# Fitting a minibinder to an Adhaeribacter 2'-5' RNA ligase family protein

The surface covered by this binder consisted of two helical stretches and their adjoining loops on a 2'-5' RNA ligase family protein from Adhaeribacter. It offered a mixture of nonpolar side chains, polar side chains and exposed backbone.

Target sequence: MLAVASLLDQEYSEKVNKIVIQLDSIFGLKGVQLTPYPHLTWLTTDVSKMSVLKDYLRKLSEQSQPLSARTMGIGIFPGDKPVIYIPILRTREINRFHARLHQEIGEFSDQIGHFYDPNLWMPHLTLALGDTSSWSLAPVLHYLNQFRFDWTMNLDNLCIIKKSGDKFLKEEVYTFGEFVGKK

Starting binder, 67 residues: MKIEIKRNEKGKIKELDFYAYDEKGNLVSLEIKFNENVEVDEELVKMYAKAFKKAVKEGRLKPTYKR

Backbone model:
């Protein structure tokens, strides 16, 4: 299972990473650092041939224009180890691109992650996961409450993030509108 | 443990700077900044102080030279 994602631009990647570092320093929350690239996950998938996926993403990226992604607020996915995140608004532009990826990757993939079905998908930027606690949630949310996370970002790439050992590695990043020039 | 509280012109806390020596004698510190959207009262200062003491005990803070 791998992720098809867009990395945040440098400005917003630095903003997210600054917050992630503070959550680590204050509360010892390190789980999100296993994927040290702030990103939006469009979907997760299993493919039998990685080359097919890479060719698809490369071609799609060459013909794509940057997407506007708007964030606002703070969310949690509840549980014993809650996920704390910045919601991304499901604008018409975001929904159309996600639906295209879901449909077209679905034509050659073995499986797409259940929660990335267009009727279930909740796009977000993860701030903390894996080592969170329901008991410490309140002080973490108090610290985060000072931020509105009212951002308008440009997403200008597609990349593959996959697990390698205990960490997640990104593959080559395909920038929108750029010809990669490979076979 | 030493705590420095910095306030803005309205008297609201804008920064907490914590300092302590860890078990190896190294000076460690933690700086927590707040903007005007949140209020930090004495109970919250105590909460952040507990978080800092825990970070020191757990060795999560790198040695620093501040003074």
């Amino acid at each position: 299972m791998l992720a098809v994602a867009s990395l945040l631009d440098q400005e917003y990647s630095e903003k997210v990473n600054k917050i992630v570092i503070q959550l680590d320093s204050i509360f010892g929350l390190k789980g999100v650092q296993l994927t040290p690239y702030p990103h939006l996950t469009w979907l997760t998938t299993d493919v039998s041939k990685m080359s097919v996926l890479k060719d698809y993403l490369r071609k799609l990226s060459e013909q794509s224009q940057p997407l506007s992604a708007r964030t606002m607020g703070i969310g949690i996915f509840p549980g014993d180890k809650p996920v704390i995140y910045i919601p991304i608004l499901r604008t018409r532009e975001i929904n159309r691109f996600h639906a295209r990826l879901h449909q077209e990757i679905g034509e050659f993939s073995d499986q797409i992650g259940h929660f990335y079905d267009p009727n279930l998908w909740m796009p977000h930027l993860t701030l903390a996961l894996g080592d969170t606690s329901s008991w410490s949630l309140a002080p973490v949310l108090h610290y985060l409450n000072q931020f509105r996370f009212d951002w308008t970002m440009n997403l200008d790439n597609l990349c593959i993030i996959k697990k390698s050992g205990d960490k997640f590695l990104k593959e080559e990043v395909y920038t929108f509108g750029e010809f990669v020039g490979k076979k | 443990m030493k705590i420095e509280i910095k306030r803005n012109e309205k008297g609201k806390i804008k920064e907490l700077d914590f300092y302590a020596y860890d078990e190896k004698g190294n000076l460690v510190s933690l700086e927590i900044k707040f903007n005007e959207n949140v209020e930090v009262d004495e109970e919250l200062v105590k909460m952040y102080a507990k978080a800092f003491k825990k970070a020191v005990k757990e060795g999560r803070l790198k040695p620093t030279y501040k003074r």

All structures here were predicted, and every outcome was computed from those models rather than measured.

One side of the target site ran from Asp24 to Gly28, the other from Ala138 to Arg148. The binder met it with its third strand, the following loop, its first helix and a later loop. Each mutant was made from, and compared with, the best design so far, called the reference.

## 1. Phe34 to Leu and Val38 to Leu

Binder Phe34, on the third strand, grazed target Tyr143 and Gln146, while loop residue Val38 rested against target Asn145 and Gln146. The mutant came out about level in the prediction and was not kept. Leu34 met Tyr143, Leu38 lay against target His142 and Gln146, and binder Met47 reached His142. Binder Glu39 lost its backbone hydrogen bond to His142, perhaps offsetting the added packing.

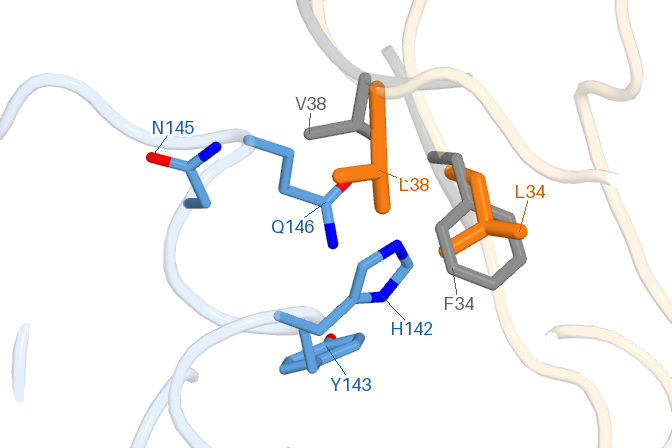
Phe34 to Leu and Val38 to Leu near target His142, Tyr143, Asn145 and Gln146, with old side chains gray, new ones orange and target residues blue. Only one of the repeated predictions is pictured each time, with dashes for its possible hydrogen bonds; the text counts only contacts that most of the models share.

## 2. Ala55 to Met

Ala55, in the binder's first helix, made only glancing contact with target Ser25. Methionine came out behind in the prediction. The mutant could not be placed reliably, possibly because a long side chain had too little room there.

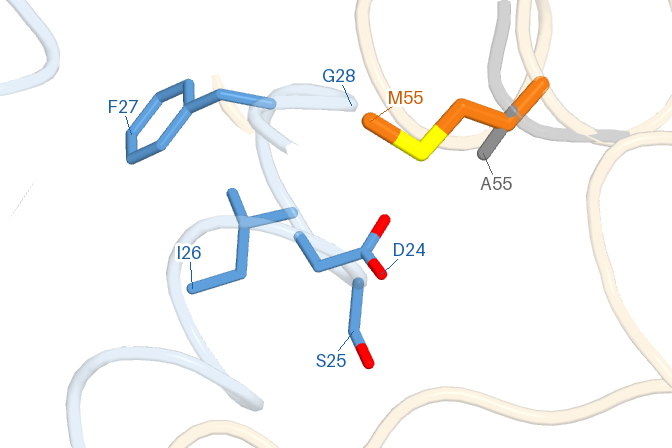
Ala55 to Met, overlaid on the earlier pose, beside target Asp24 through Gly28.

## 3. Val38 to Ile

Binder Val38, lying against target Asn145 and Gln146, was now changed alone. Isoleucine came out ahead in the prediction, and this mutant became the reference. Its partners were unchanged, so the contacts did not explain the gain. Isoleucine keeps valine's branch at the beta carbon and adds a carbon, which may have filled the space more snugly.

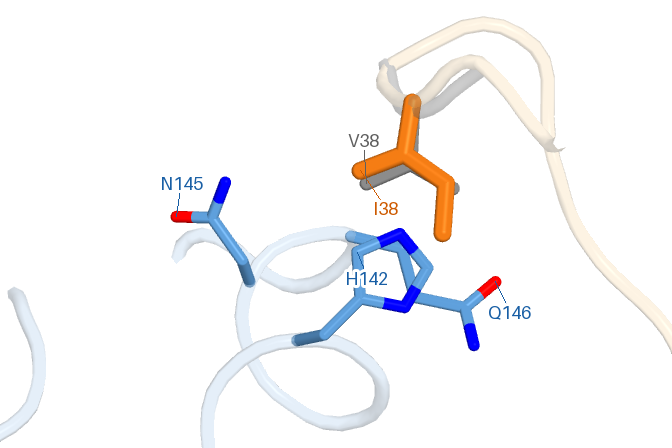
Val38 to Ile with target His142, Asn145 and Gln146.

## 4. Arg60 to Thr

From the binder's later loop, Arg60 hydrogen-bonded to the backbone of target Asp24 and leaned on Gly28. In the prediction, threonine came out far behind, with no dependable model of the complex. It was probably too short to reach the backbone oxygen available to arginine's guanidinium group.

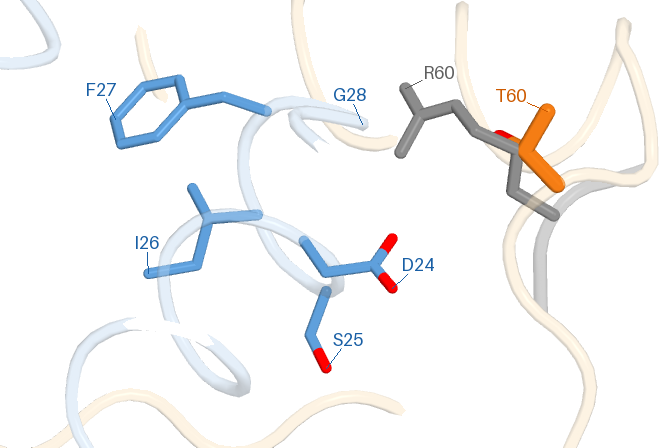
Arg60 to Thr, overlaid on the earlier pose, near target Asp24 through Gly28.

## 5. Phe34 to Met and Leu44 to Val

Binder Phe34 skimmed target Tyr143 and Gln146, and Leu44, in the first helix, sat against target His142. The pair finished roughly even with the reference in the prediction, and neither substitution was retained. Met34 only brushed Gln146, Val44 still met His142, and binder Ala51 gained contact with target Phe27. The smaller valine apparently preserved enough packing, at least alongside Met34.

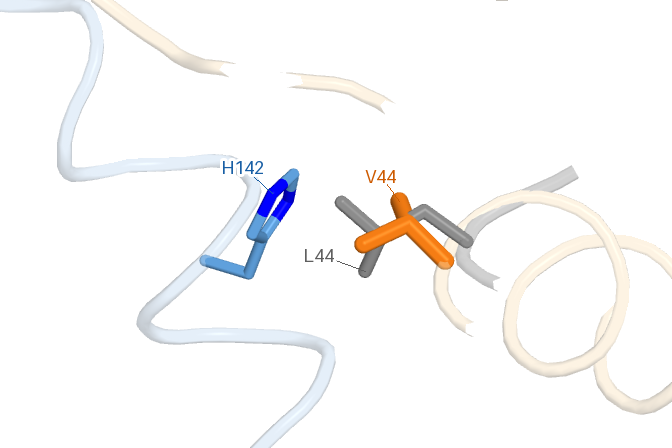
Leu44 to Val beside target His142.

## 6. Leu44 to Met

Binder Leu44, whose partner was target His142, was next replaced by itself. Methionine came out far ahead in the prediction and joined Ile38 in the reference.

Met44 touched target Pro139 as well as His142. Binder Tyr48 and Ala51 also gained packing against target Phe27, although binder Lys33 lost a backbone hydrogen bond to target Gln146. Methionine is unbranched and more flexible than leucine or valine, so it plausibly spanned the proline and histidine rings and let the helix settle more closely.

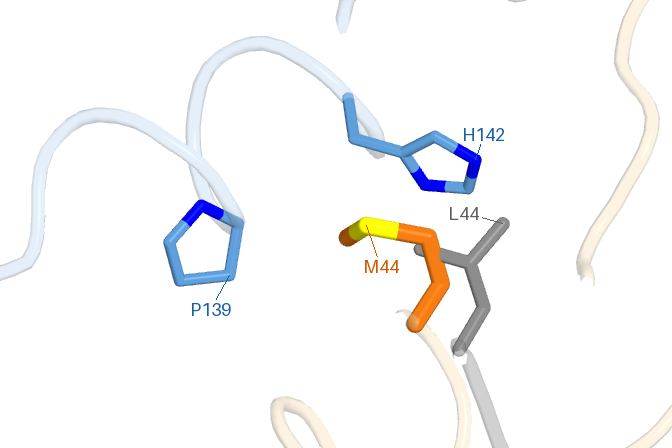
Leu44 to Met with target Pro139 and His142.

## 7. Tyr48 to Arg

Tyr48, on the binder helix, bridged both sides of the site. It touched target Ile26, Phe27, His142 and Tyr143, and hydrogen-bonded to His142 and the Tyr143 backbone. The arginine mutant came out far behind in the prediction, and its placement was uncertain. A flexible, charged side chain probably suited this largely nonpolar pocket poorly.

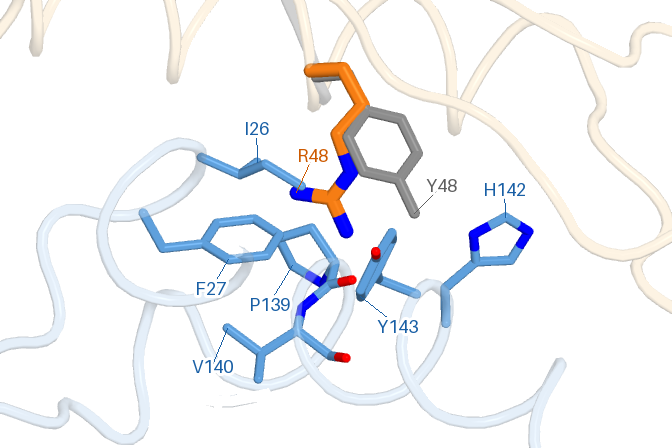
Tyr48 to Arg, overlaid on the earlier pose, among target Ile26, Phe27, His142 and Tyr143.

## 8. Tyr48 to Gln and Arg60 to Lys

Binder Tyr48 occupied that pocket, while Arg60 touched target Gly28 and hydrogen-bonded to the backbones of Asp24 and Ser25. Together the substitutions left the mutant far behind in the prediction, without a trustworthy pose. Glutamine lacks a ring, and lysine has a smaller hydrogen-bonding head than arginine. Either or both could have been responsible.

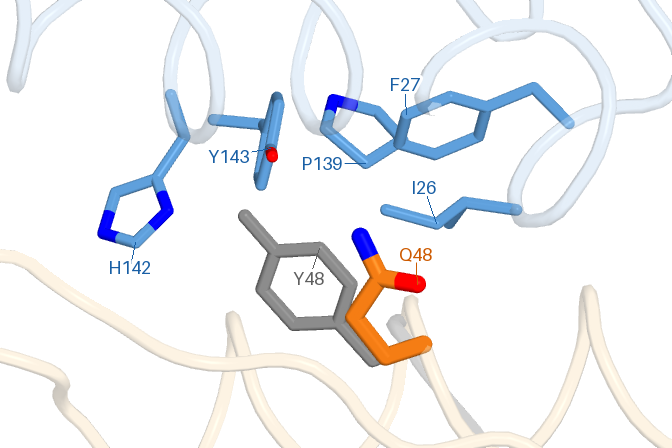
Tyr48 to Gln, overlaid on the earlier pose, near target Ile26, Phe27, His142 and Tyr143.

## 9. Phe34 to Ile

Binder Phe34 had only marginal contact with target Tyr143 and Gln146. Isoleucine came out far behind in the prediction and gave no reliable complex, a result those light contacts did not explain. Leucine and methionine had been tolerated in double mutants, so isoleucine's branch close to the backbone may have disturbed the binder's own packing.

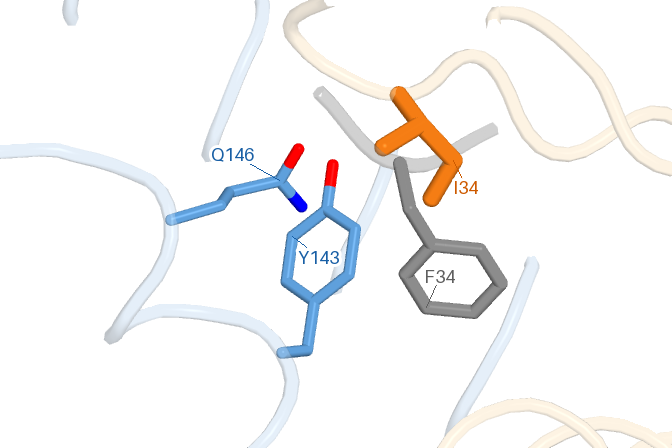
Phe34 to Ile beside target Tyr143 and Gln146.

## 10. Leu30 to Trp

Leu30, on the binder's third strand, lay against target Ser25 and Ile26. The prediction put tryptophan far behind and could not settle on a bound arrangement. The rigid indole was probably too bulky for a spot that accommodated leucine.

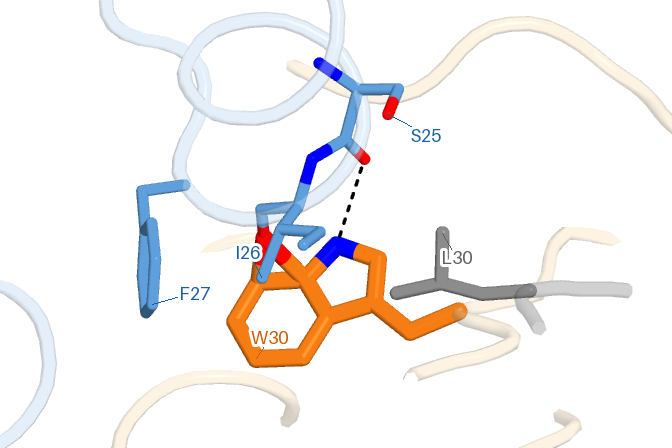
Leu30 to Trp with target Ser25, Ile26 and Phe27.

## 11. Tyr48 to Phe

This substitution removed the hydroxyl of binder Tyr48, which hydrogen-bonded to target His142 and the Tyr143 backbone. The mutant came out far behind in the prediction. Phe48 still touched target Phe27 and Tyr143 but no longer Ile26 or His142, and His142 also lost its packing with binder Ile38 and its hydrogen bond to the Glu39 backbone. In this reference, the hydroxyl seemingly helped hold both ring and loop in place.

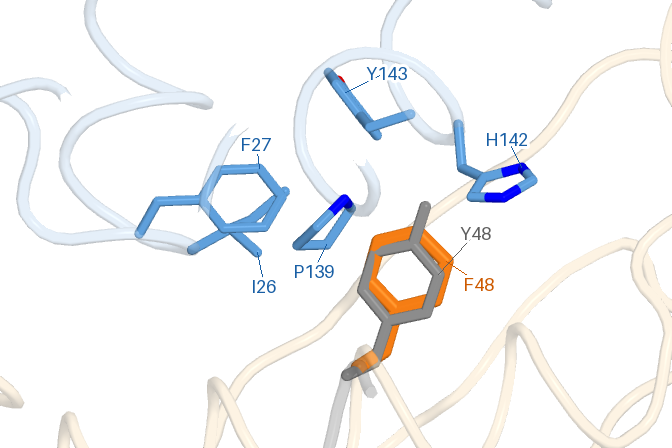
Tyr48 to Phe among target Ile26, Phe27, Pro139, His142 and Tyr143.

## 12. Lys33 to Tyr and Val40 to Thr

Binder Lys33, on the strand, scarcely reached target Tyr143 and Gln146, while loop residue Val40 rested on target His142. This mutant came out ahead in the prediction, and both substitutions entered the reference.

Tyr33 remained peripheral, whereas Thr40 kept the packing and added a hydrogen bond to His142. Binder Phe34 also reached His142, and Tyr48 gained a hydrogen bond to the backbone of target Pro139. Threonine offers a hydroxyl within a valine-like shape, a plausible benefit beside histidine, but neither substitution was tested alone.

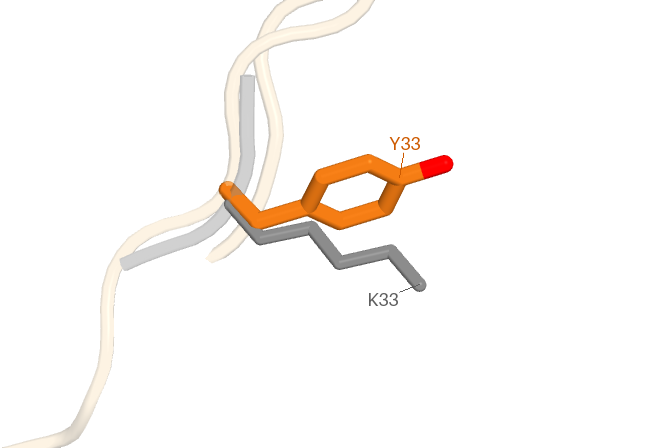
Lys33 to Tyr, with no target residue near enough to be drawn.

## 13. Tyr48 to Glu

Binder Tyr48 now hydrogen-bonded to target His142 and the backbones of Pro139 and Tyr143, with its ring still in the pocket. Glutamate came out far behind in the prediction, and no convincing pose emerged. Burying a carboxylate is costly, and it cannot donate hydrogen bonds to backbone oxygens, so both effects may have contributed.

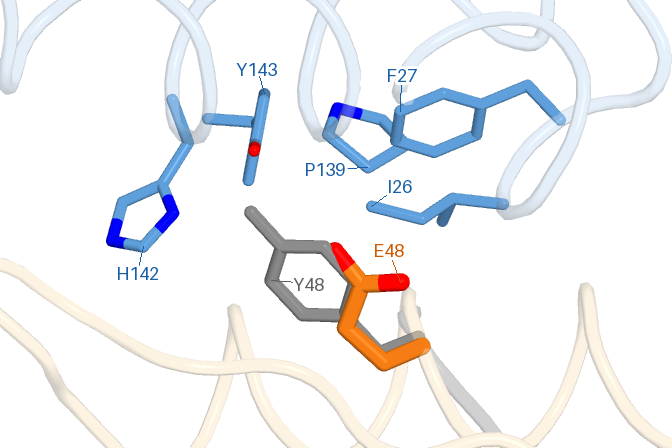
Tyr48 to Glu, overlaid on the earlier pose, near target Ile26, Phe27, Pro139, His142 and Tyr143.

## 14. Tyr48 to Trp

The ring of binder Tyr48, set among target Ile26, Phe27, His142 and Tyr143, was exchanged for a larger one. With tryptophan, the design fell far behind in the prediction and could not be positioned with confidence. Aromatic character alone seemed insufficient, probably because the pocket also limited size and shape.

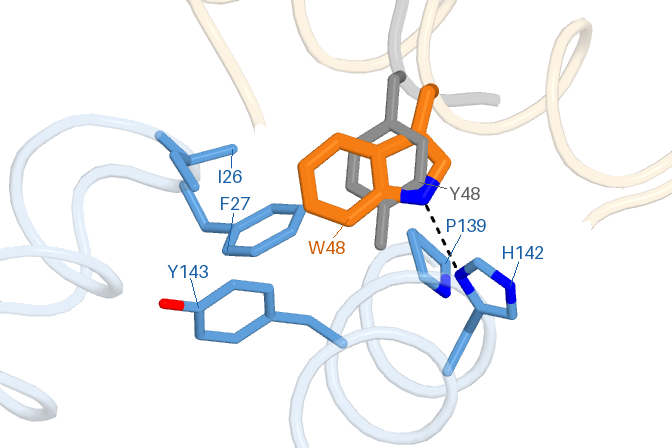
Tyr48 to Trp with target Ile26, Phe27, Pro139, His142 and Tyr143.

## 15. Tyr48 to Phe, alongside Tyr33 and Thr40

Binder Tyr48 again lost its hydroxyl, whose partners were now target Pro139, His142 and Tyr143. This time the mutant came out about level in the prediction, and the reference kept tyrosine.

Phe48 contacted target Ile26, Phe27, Pro139, His142 and Tyr143, although His142 lost packing with binder Phe34 and Thr40 and its hydrogen bond to the Glu39 backbone. The Thr40 hydrogen bond may have made the tyrosine hydroxyl dispensable, but Tyr33 had arrived too. The cost of a substitution thus depended on the surrounding sequence.

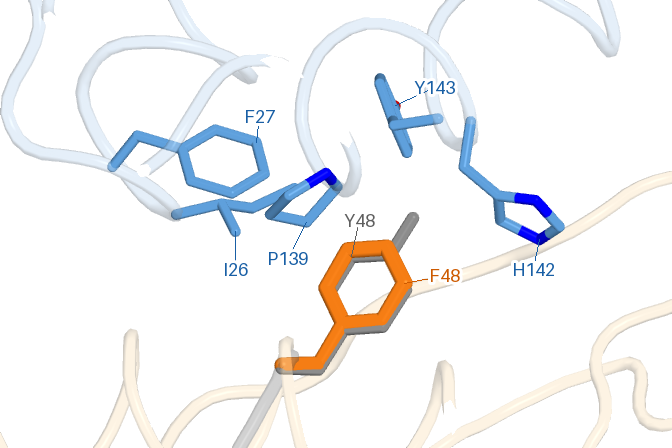
Tyr48 to Phe beside target Ile26, Phe27, Pro139, His142 and Tyr143.

## 16. Met47 to Phe

Met47, on the binder helix, covered target Ala138 and Pro139. Phenylalanine came out behind in the prediction. It kept the Pro139 contact but lost Ala138, suggesting that a rigid ring followed this surface less well than a flexible chain.

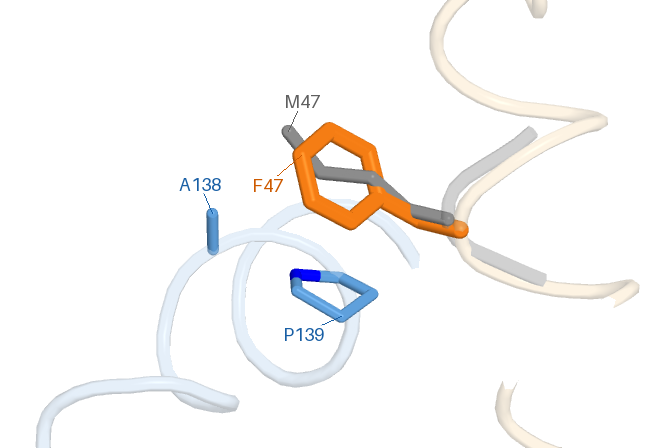
Met47 to Phe with target Ala138 and Pro139.

## 17. Ile32 to Tyr and Tyr48 to Lys

Binder Ile32, on the strand, pressed against target Ile26 and Tyr143, both also partners of binder Tyr48. The double mutant came out far behind in the prediction, with its orientation unresolved. Lysine may have shared the difficulty of the other charged residues at position 48, and Tyr32 may have crowded the site, but their effects could not be separated.

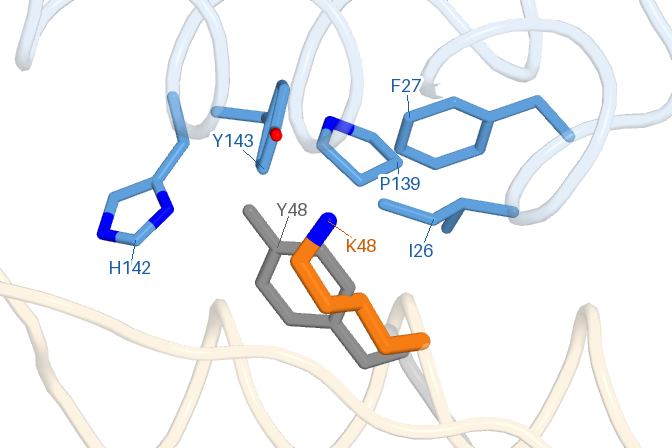
Tyr48 to Lys, overlaid on the earlier pose, among target Ile26, Phe27, Pro139, His142 and Tyr143.

## What this target wants from a binder

The best design was mutant 12, carrying Lys33 to Tyr, Val38 to Ile, Val40 to Thr and Leu44 to Met. It came out far ahead of the start in the prediction, with a confidently modelled interface.

Final binder: MKIEIKRNEKGKIKELDFYAYDEKGNLVSLEIYFNENIETDEEMVKMYAKAFKKAVKEGRLKPTYKR

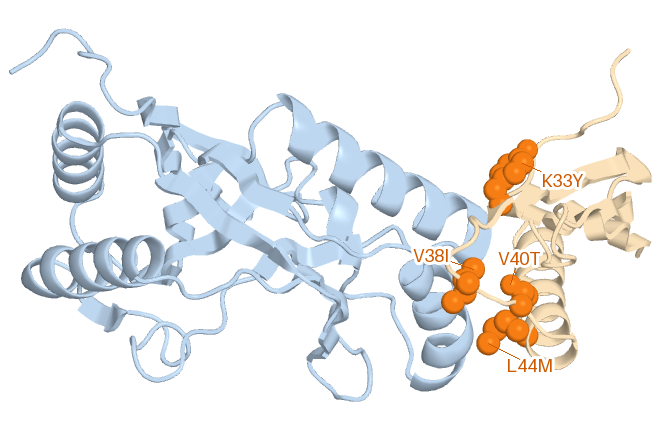
The final complex, with the target pale blue, the binder pale orange and side chains that differ from the start as orange spheres.

The predictions favored tyrosine at binder position 48, joining target Ile26 and Phe27 to His142 and Tyr143. Phenylalanine matched it only once Tyr33 and Thr40 were present. Nearby, they favored flexible methionines at binder positions 44 and 47 over target Pro139, and isoleucine at 38 against target His142, Asn145 and Gln146. Binder Leu30 and Ile32 supplied aliphatic cover for target Ile26.

Hydrogen bonds surrounded this packing in the favored design. Binder Asn35 and Asn37 engaged target Gln146, binder Thr40 and the Glu39 backbone engaged target His142, and the long binder Arg60 reached the target backbone at Asp24 and Ser25.

The predictions disfavored charge or a larger ring at binder position 48, added bulk at 30 or 55, isoleucine at 34, phenylalanine at 47, and shortening Arg60 to threonine.